# Nanobody swaps against a bacterial thioredoxin-like fold

A tryptophan on a loop, flanked by two tyrosines, marks the binding site on the target, a bacterial thioredoxin-like fold domain-containing protein.

Target: MAKQVKMMMLDTCPHCKRALELIDELEQEHPEYKQVQIEKIEENREADKTKGYDYWYVPTFFVDGVKVHEGVPTKEKINEVFVHALK

Starting nanobody: QVQLVETGGGLVQPGGSLRLSCTASGYTLDYSAENWVRQAPGKGLEWLSGIRRSGGRIYYVDSVKGRFTISRDNAKNTLYLQMNSLQPDDTAVYFCARGSASTFTDEDAYWGQGTQVTVSS

Computed backbone of the complex, before any changes:
Amino acid sequence: MAKQVKMMMLDTCPHCKRALELIDELEQEHPEYKQVQIEKIEENREADKTKGYDYWYVPTFFVDGVKVHEGVPTKEKINEVFVHALK
Amino acid sequence: QVQLVETGGGLVQPGGSLRLSCTASGYTLDYSAENWVRQAPGKGLEWLSGIRRSGGRIYYVDSVKGRFTISRDNAKNTLYLQMNSLQPDDTAVYFCARGSASTFTDEDAYWGQGTQVTVSS
Repeated sequence: MAKQVKMMMLDTCPHCKRALELIDELEQEHPEYKQVQIEKIEENREADKTKGYDYWYVPTFFVDGVKVHEGVPTKEKINEVFVHALK
Repeated sequence: QVQLVETGGGLVQPGGSLRLSCTASGYTLDYSAENWVRQAPGKGLEWLSGIRRSGGRIYYVDSVKGRFTISRDNAKNTLYLQMNSLQPDDTAVYFCARGSASTFTDEDAYWGQGTQVTVSS
């Protein structure tokens, strides 16, 4: 069973939009990644859900509460989020 | 197009306080965070503090935690840095900057001209 993944983001952040595109690409290339449920938390609309998470840069990914990625995404870095979630 | 202007710098004794202001005029379409950055003589840029455009998250570098406080006044479109317990190694030109919440880069950031802070007996 895949671990819980949370993505802290801002709707207006181009790098967050890039991360969403990379997630779609990786799920197409790796069908097993589709079992990973990524909760996308927009930090202004859902400020309460960001409480208790220590981050500054967006996007930031937590896998079972552990930060795996923070900041400007690359395909390799986003792939690591899926790898961690499927361990 | 945005213009950022820093004020409030000057000469202060060790242990003293200063409050920097950064007033923005004009419009920036794509910024998520406002920042204070300083450059000491002969040194590179040091990112000190950031605050989200919304005010929702704040960052401080360890060397200023507890001494400096970042805040915003949205009605005045003004960013502040309250600096307490100043020491000589806080001497620098202080800049405000608006940019992304994903990385600190000058590519996408709008910068002020800077204000000099000098801490000396």

Target Trp56 starts out surrounded by binder Ala33, Trp47, Arg52, Arg57 and Tyr59. All swaps are in the binder, and numbering is sequential along each chain. Every structure and change in binding is predicted, not measured.

## Mutant 1: p.Thr103Ile

Thr103 in CDR3 rests against target Val72. With the starting design as the baseline, p.Thr103Ile lowers predicted affinity. No reliable pose emerges, leaving open whether the lost hydroxyl or the added bulk matters.

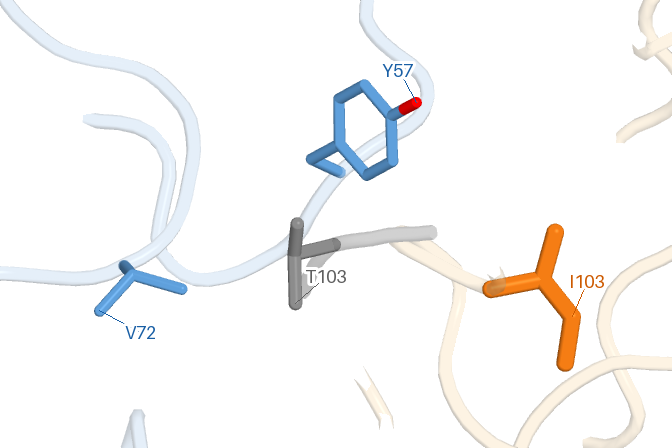
Overlay of p.Thr103Ile on the earlier pose, with the old side chain gray, the new one orange, and target Tyr57 and Val72 blue. These views use one predicted model apiece and draw its polar contacts as dashes; some don't hold up in repeat predictions, and the text doesn't count them.

## Mutant 2: p.Arg52Trp

Arg52 in CDR2 forms a salt bridge with target Glu43, lies against target Trp56 and hydrogen-bonds to its backbone. In the presence of p.Arg52Trp, modelled binding appears diminished. The pose is uncertain, but a neutral ring probably cannot replace the charge pairing.

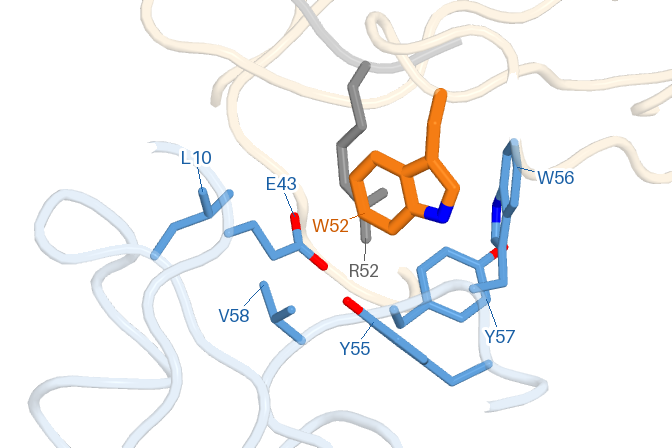
Close-up of p.Arg52Trp with target Glu43 and Trp56.

## Mutant 3: p.Gly50Val

Gly50 in CDR2 only grazes target Trp56. What p.Gly50Val produces is weaker predicted binding. The mutant cannot be placed with confidence; a branched side chain may crowd the tryptophan.

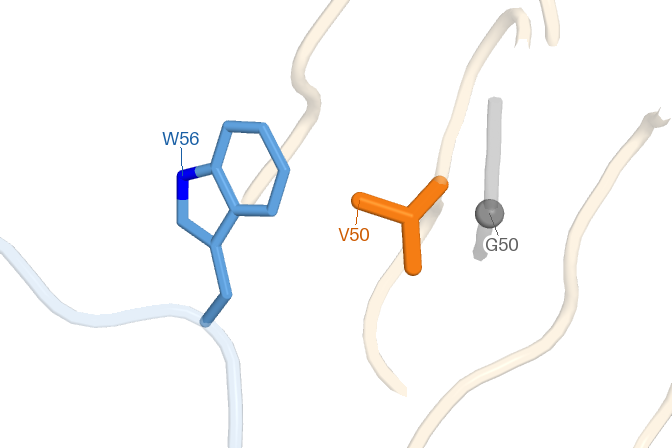
Close-up of p.Gly50Val with target Trp56.

## Mutant 4: p.Leu29Asp and p.Ala33Thr

In CDR1, Leu29 has no lasting target contact, while Ala33 meets target Trp56. With the running best as the baseline, the pair raises predicted affinity and is carried forward.

Asp29 stays out of contact, Thr33 still meets the tryptophan, and binder Arg52 stops packing against it. Threonine may fit the ring more snugly, but neither swap is tested alone.

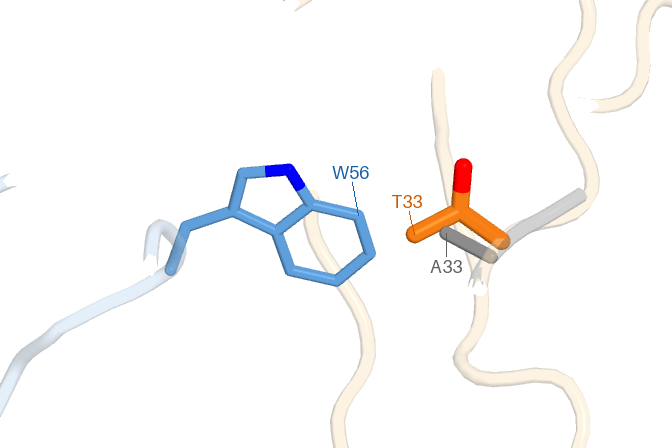
Close-up of p.Ala33Thr with target Trp56.

## Mutant 5: p.Arg52Val and p.Ser54Asn

Arg52 holds target Glu43 and the Trp56 backbone, while its CDR2 neighbour Ser54 hydrogen-bonds to target Asn44. With both swaps present, modelled binding appears greatly diminished. No dependable pose results. Valine cannot form a salt bridge, a likely cost, though Asn54 may contribute.

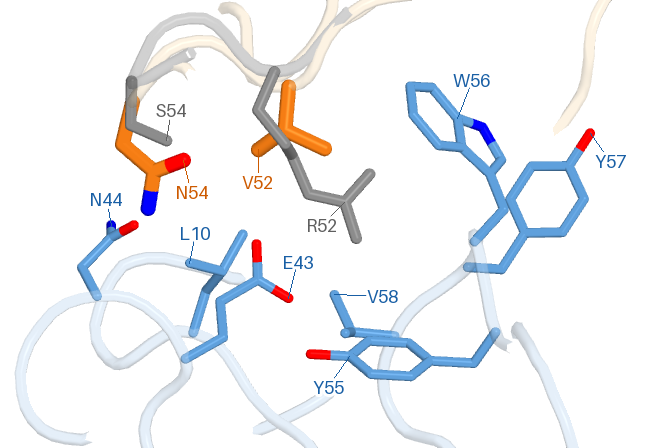
Overlay of p.Arg52Val and p.Ser54Asn on the earlier pose, with target Glu43, Asn44 and Trp56.

## Mutant 6: p.Arg52Ser and p.Tyr59Pro

Arg52 pairs with target Glu43, and Tyr59 in CDR2 leans on target Trp56. These swaps produce much weaker predicted binding. The pose is unresolved. Losing both a charge and an aromatic surface probably hurts, and proline may distort the backbone.

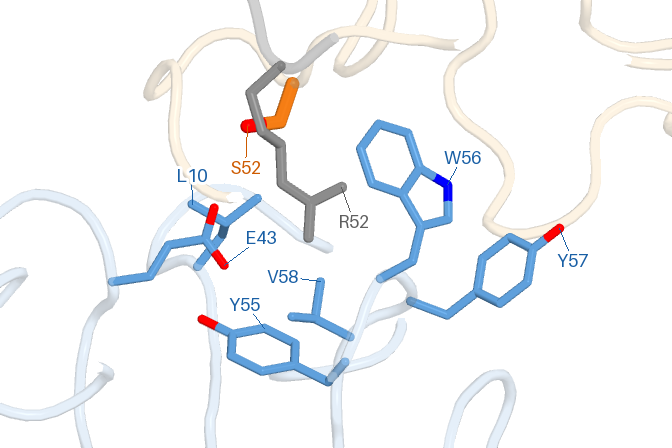
Overlay of p.Arg52Ser on the earlier pose, with target Glu43 and Trp56.

## Mutant 7: p.Arg52Asp and p.Phe104Ser

Arg52 bridges to target Glu43, while Phe104 in CDR3 just brushes target Tyr57. Against the running best, the pair sharply lowers predicted affinity. No contacts can be assigned reliably. Aspartate would plausibly repel the glutamate; the share due to Ser104 is unknown.

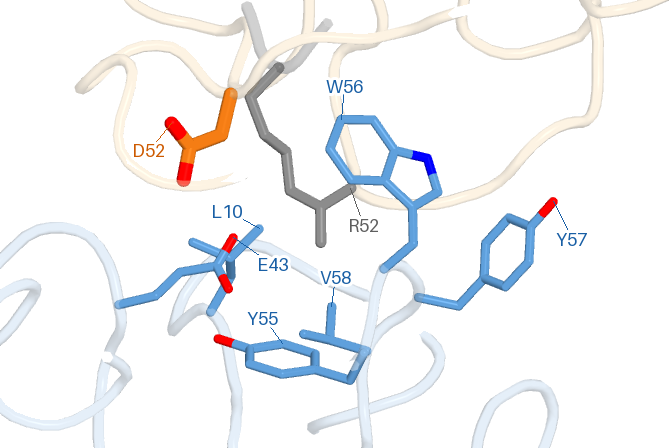
Close-up of p.Arg52Asp with target Glu43 and Trp56.

## Mutant 8: p.Ser102Tyr

Ser102 in CDR3 sits against target His15, in a helix, and hydrogen-bonds to the backbone of target Val58. In the presence of p.Ser102Tyr, modelled binding appears diminished.

Tyr102 touches target Cys13 and His15 but lacks the backbone bond, and binder Thr103 loses its packing with target Val72. The larger surface apparently fails to repay these losses.

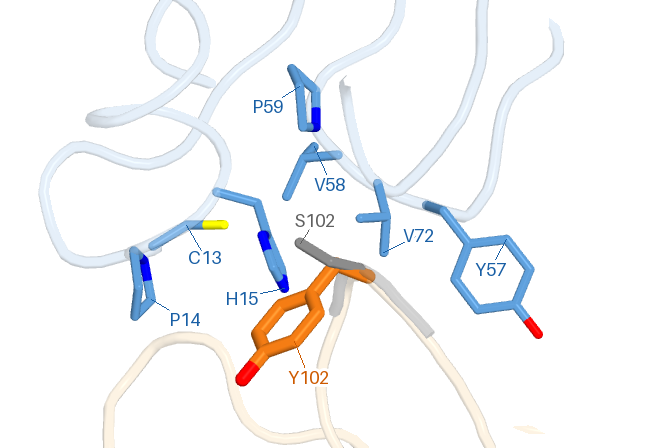
Close-up of p.Ser102Tyr with target Cys13, His15, Val58 and Val72.

## Mutant 9: p.Gly50Asn and p.Arg52Glu

Gly50 skims target Trp56, and Arg52 bonds to that residue's backbone and to target Glu43. What the pair produces is far weaker predicted binding. There is no trustworthy pose; crowding at position 50 and charge repulsion at 52 are both plausible.

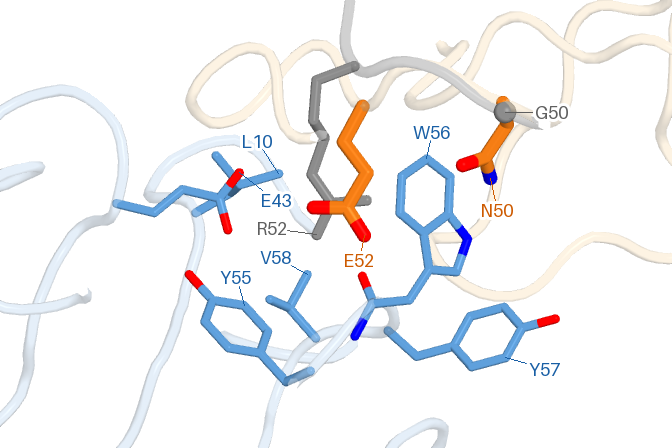
Overlay of p.Gly50Asn and p.Arg52Glu on the earlier pose, with target Glu43 and Trp56.

## Mutant 10: p.Gly56Asn and p.Thr105Val

Neither Gly56 in CDR2 nor Thr105 in CDR3 contacts the target consistently. Relative to the running best, the swaps raise predicted affinity, and both are kept.

Asn56 hydrogen-bonds to target Asn44 and the Glu43 backbone, while Val105 finds no partner. Binder Arg52 regains its packing with target Trp56, though binder Trp47 and Thr103 lose theirs with target Tyr57 and Val72, respectively. The new bonds could explain the gain, but the swaps are not separated.

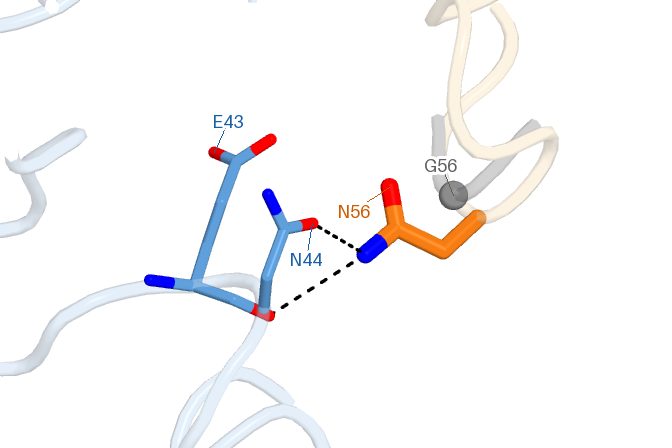
Close-up of p.Gly56Asn with target Glu43 and Asn44.

## Mutant 11: p.Arg52Gln and p.Ile58Tyr

Arg52 engages target Glu43 and Trp56, while Ile58 in CDR2 hardly reaches that tryptophan. With these swaps present, modelled binding appears severely diminished. The placement is uncertain. Glutamine can hydrogen-bond but lacks the charge, a probable cost, and bulky Tyr58 may add another.

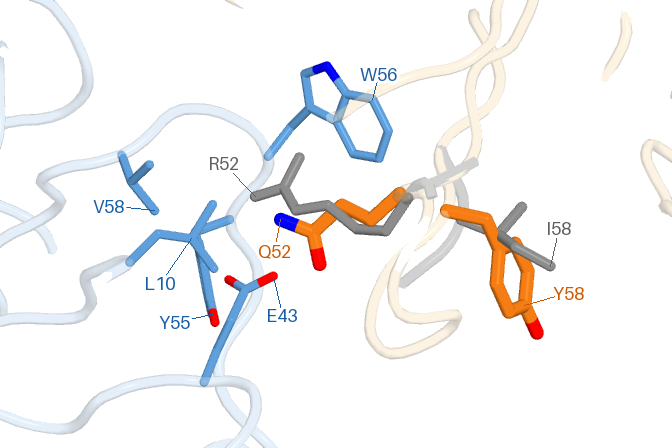
Overlay of p.Arg52Gln and p.Ile58Tyr on the earlier pose, with target Glu43 and Trp56.

## Mutant 12: p.Arg52Lys and p.Asn56Thr

Arg52 grips target Glu43 and Trp56; binder Asn56 bonds to target Asn44 and the Glu43 backbone. Together, the swaps produce weaker predicted binding.

Lys52 preserves arginine's contacts, but Thr56 only skims target Ala47 and Thr50. Binder Ser54 and Arg57 lose hydrogen bonds to target Asn44 and Thr50, respectively, while binder Ser32 gains one to target Glu43. The retained charge may hold the pose as the polar network thins.

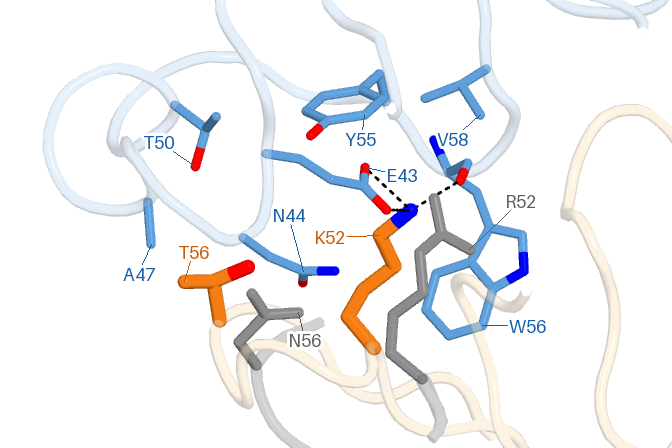
Close-up of p.Arg52Lys and p.Asn56Thr with target Glu43, Asn44, Ala47, Thr50 and Trp56.

## Mutant 13: p.Thr103Ile

Thr103 now makes only glancing contact with target His15, Tyr57 and Val72. With the running best as the baseline, p.Thr103Ile greatly lowers predicted affinity.

Ile103 has no stable contact. Binder Ala101 trades its backbone bond with target Val58 for one to target Trp56, and binder Ser54 and Asn56 both release target Asn44. Such scattered changes suggest that the whole nanobody shifts.

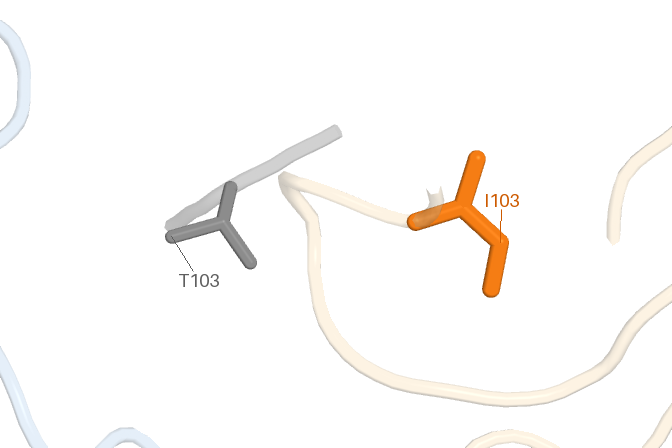
Close-up of p.Thr103Ile, with the old binder laid onto the new pose.

## Mutant 14: p.Ser102Met

Ser102 still touches target His15 and bonds to the target's Val58 backbone. In the presence of p.Ser102Met, modelled binding appears diminished.

Met102 spreads over target Cys13, Pro14 and His15 without that bond, and binder Ser54 and Asn56 lose their bonds to target Asn44. As with tyrosine, extra packing seems a poor trade for a small, well-placed hydroxyl.

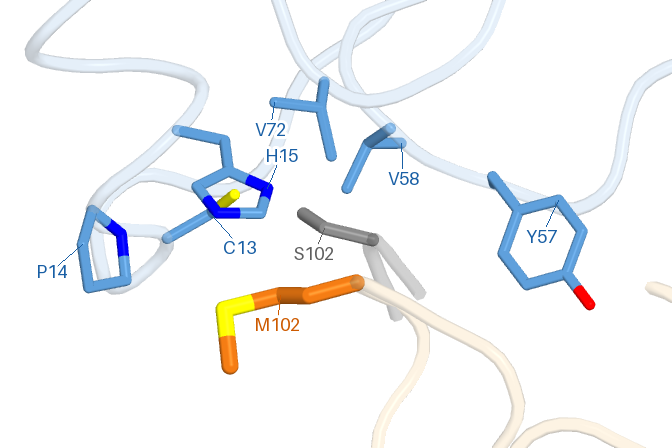
Close-up of p.Ser102Met with target Cys13, Pro14, His15 and Val58.

## Mutant 15: p.Phe104Pro

Phe104 lies at the fringe of target Tyr57. What p.Phe104Pro produces is tighter predicted binding, and the swap is kept. Pro104 settles against the tyrosine. Proline often sits well on aromatic rings, and it may also stiffen CDR3.

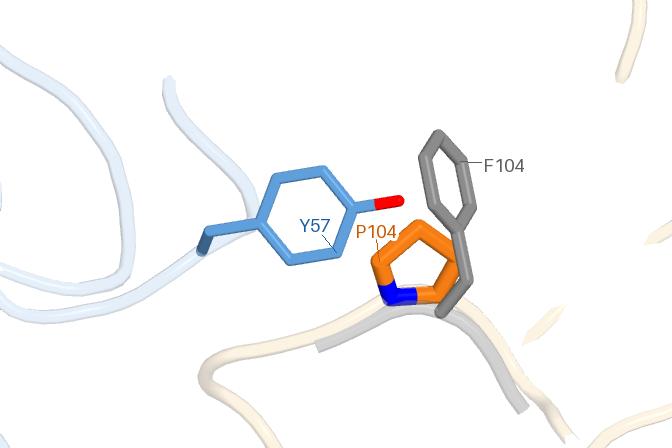
Close-up of p.Phe104Pro with target Tyr57.

## Mutant 16: p.Glu34Asp

Glu34 in CDR1 has no persistent target contact. Against the running best, p.Glu34Asp raises predicted affinity and is carried forward.

Asp34 has none either, but binder Asp30 now hydrogen-bonds to target Asn44, and binder Tyr31 gains packing with target Thr12 and Cys13. The shorter side chain may act indirectly by repositioning CDR1.

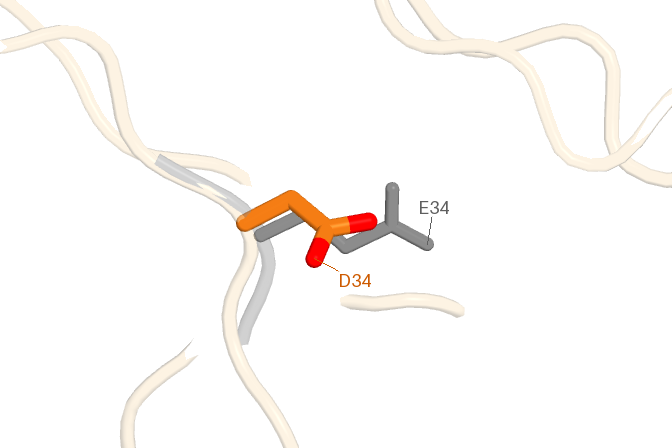
Close-up of p.Glu34Asp, with no target residue near enough to draw.

## Mutant 17: p.Tyr31Phe

Tyr31 in CDR1 covers target Thr12, Cys13 and Pro14. In the presence of p.Tyr31Phe, modelled binding appears diminished. Phe31 keeps no regular contact, and binder Asp30 loses its bond to target Asn44. The hydroxyl may help seat the loop, though the contacts do not show how.

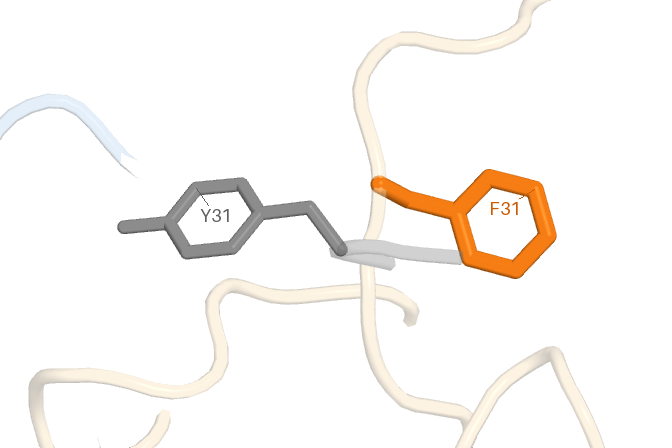
Close-up of p.Tyr31Phe, with the old binder laid onto the new pose.

## The final design

Mutant 16 is the overall best, with far better predicted binding than the start. It carries p.Leu29Asp, p.Ala33Thr, p.Glu34Asp, p.Gly56Asn, p.Phe104Pro and p.Thr105Val.

Final nanobody: QVQLVETGGGLVQPGGSLRLSCTASGYTDDYSTDNWVRQAPGKGLEWLSGIRRSGNRIYYVDSVKGRFTISRDNAKNTLYLQMNSLQPDDTAVYFCARGSASTPVDEDAYWGQGTQVTVSS

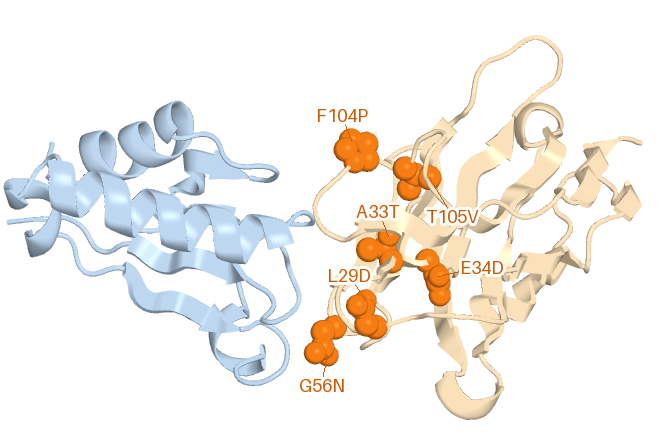
The final complex, with the target pale blue, the binder pale orange and the changed side chains as orange spheres.

## What this target wants

The predictions favor enclosing target Trp56 with binder Thr33, Trp47, Arg57 and Tyr59, and meeting target Glu43 with a long, positive side chain, binder Arg52. Target Asn44 takes short polar partners: binder Asp30, Ser54 and Asn56. In CDR3, small Ala101 and Ser102 bond to the target's Val58 backbone, and compact Pro104 suits target Tyr57. In CDR1, Tyr31 is favored against target Thr12 to Pro14, apparently helped by binder Asp34.

The predictions disfavor removing or reversing the charge at binder position 52, adding bulk at 50 or 102, and placing isoleucine at 103 or phenylalanine at 31.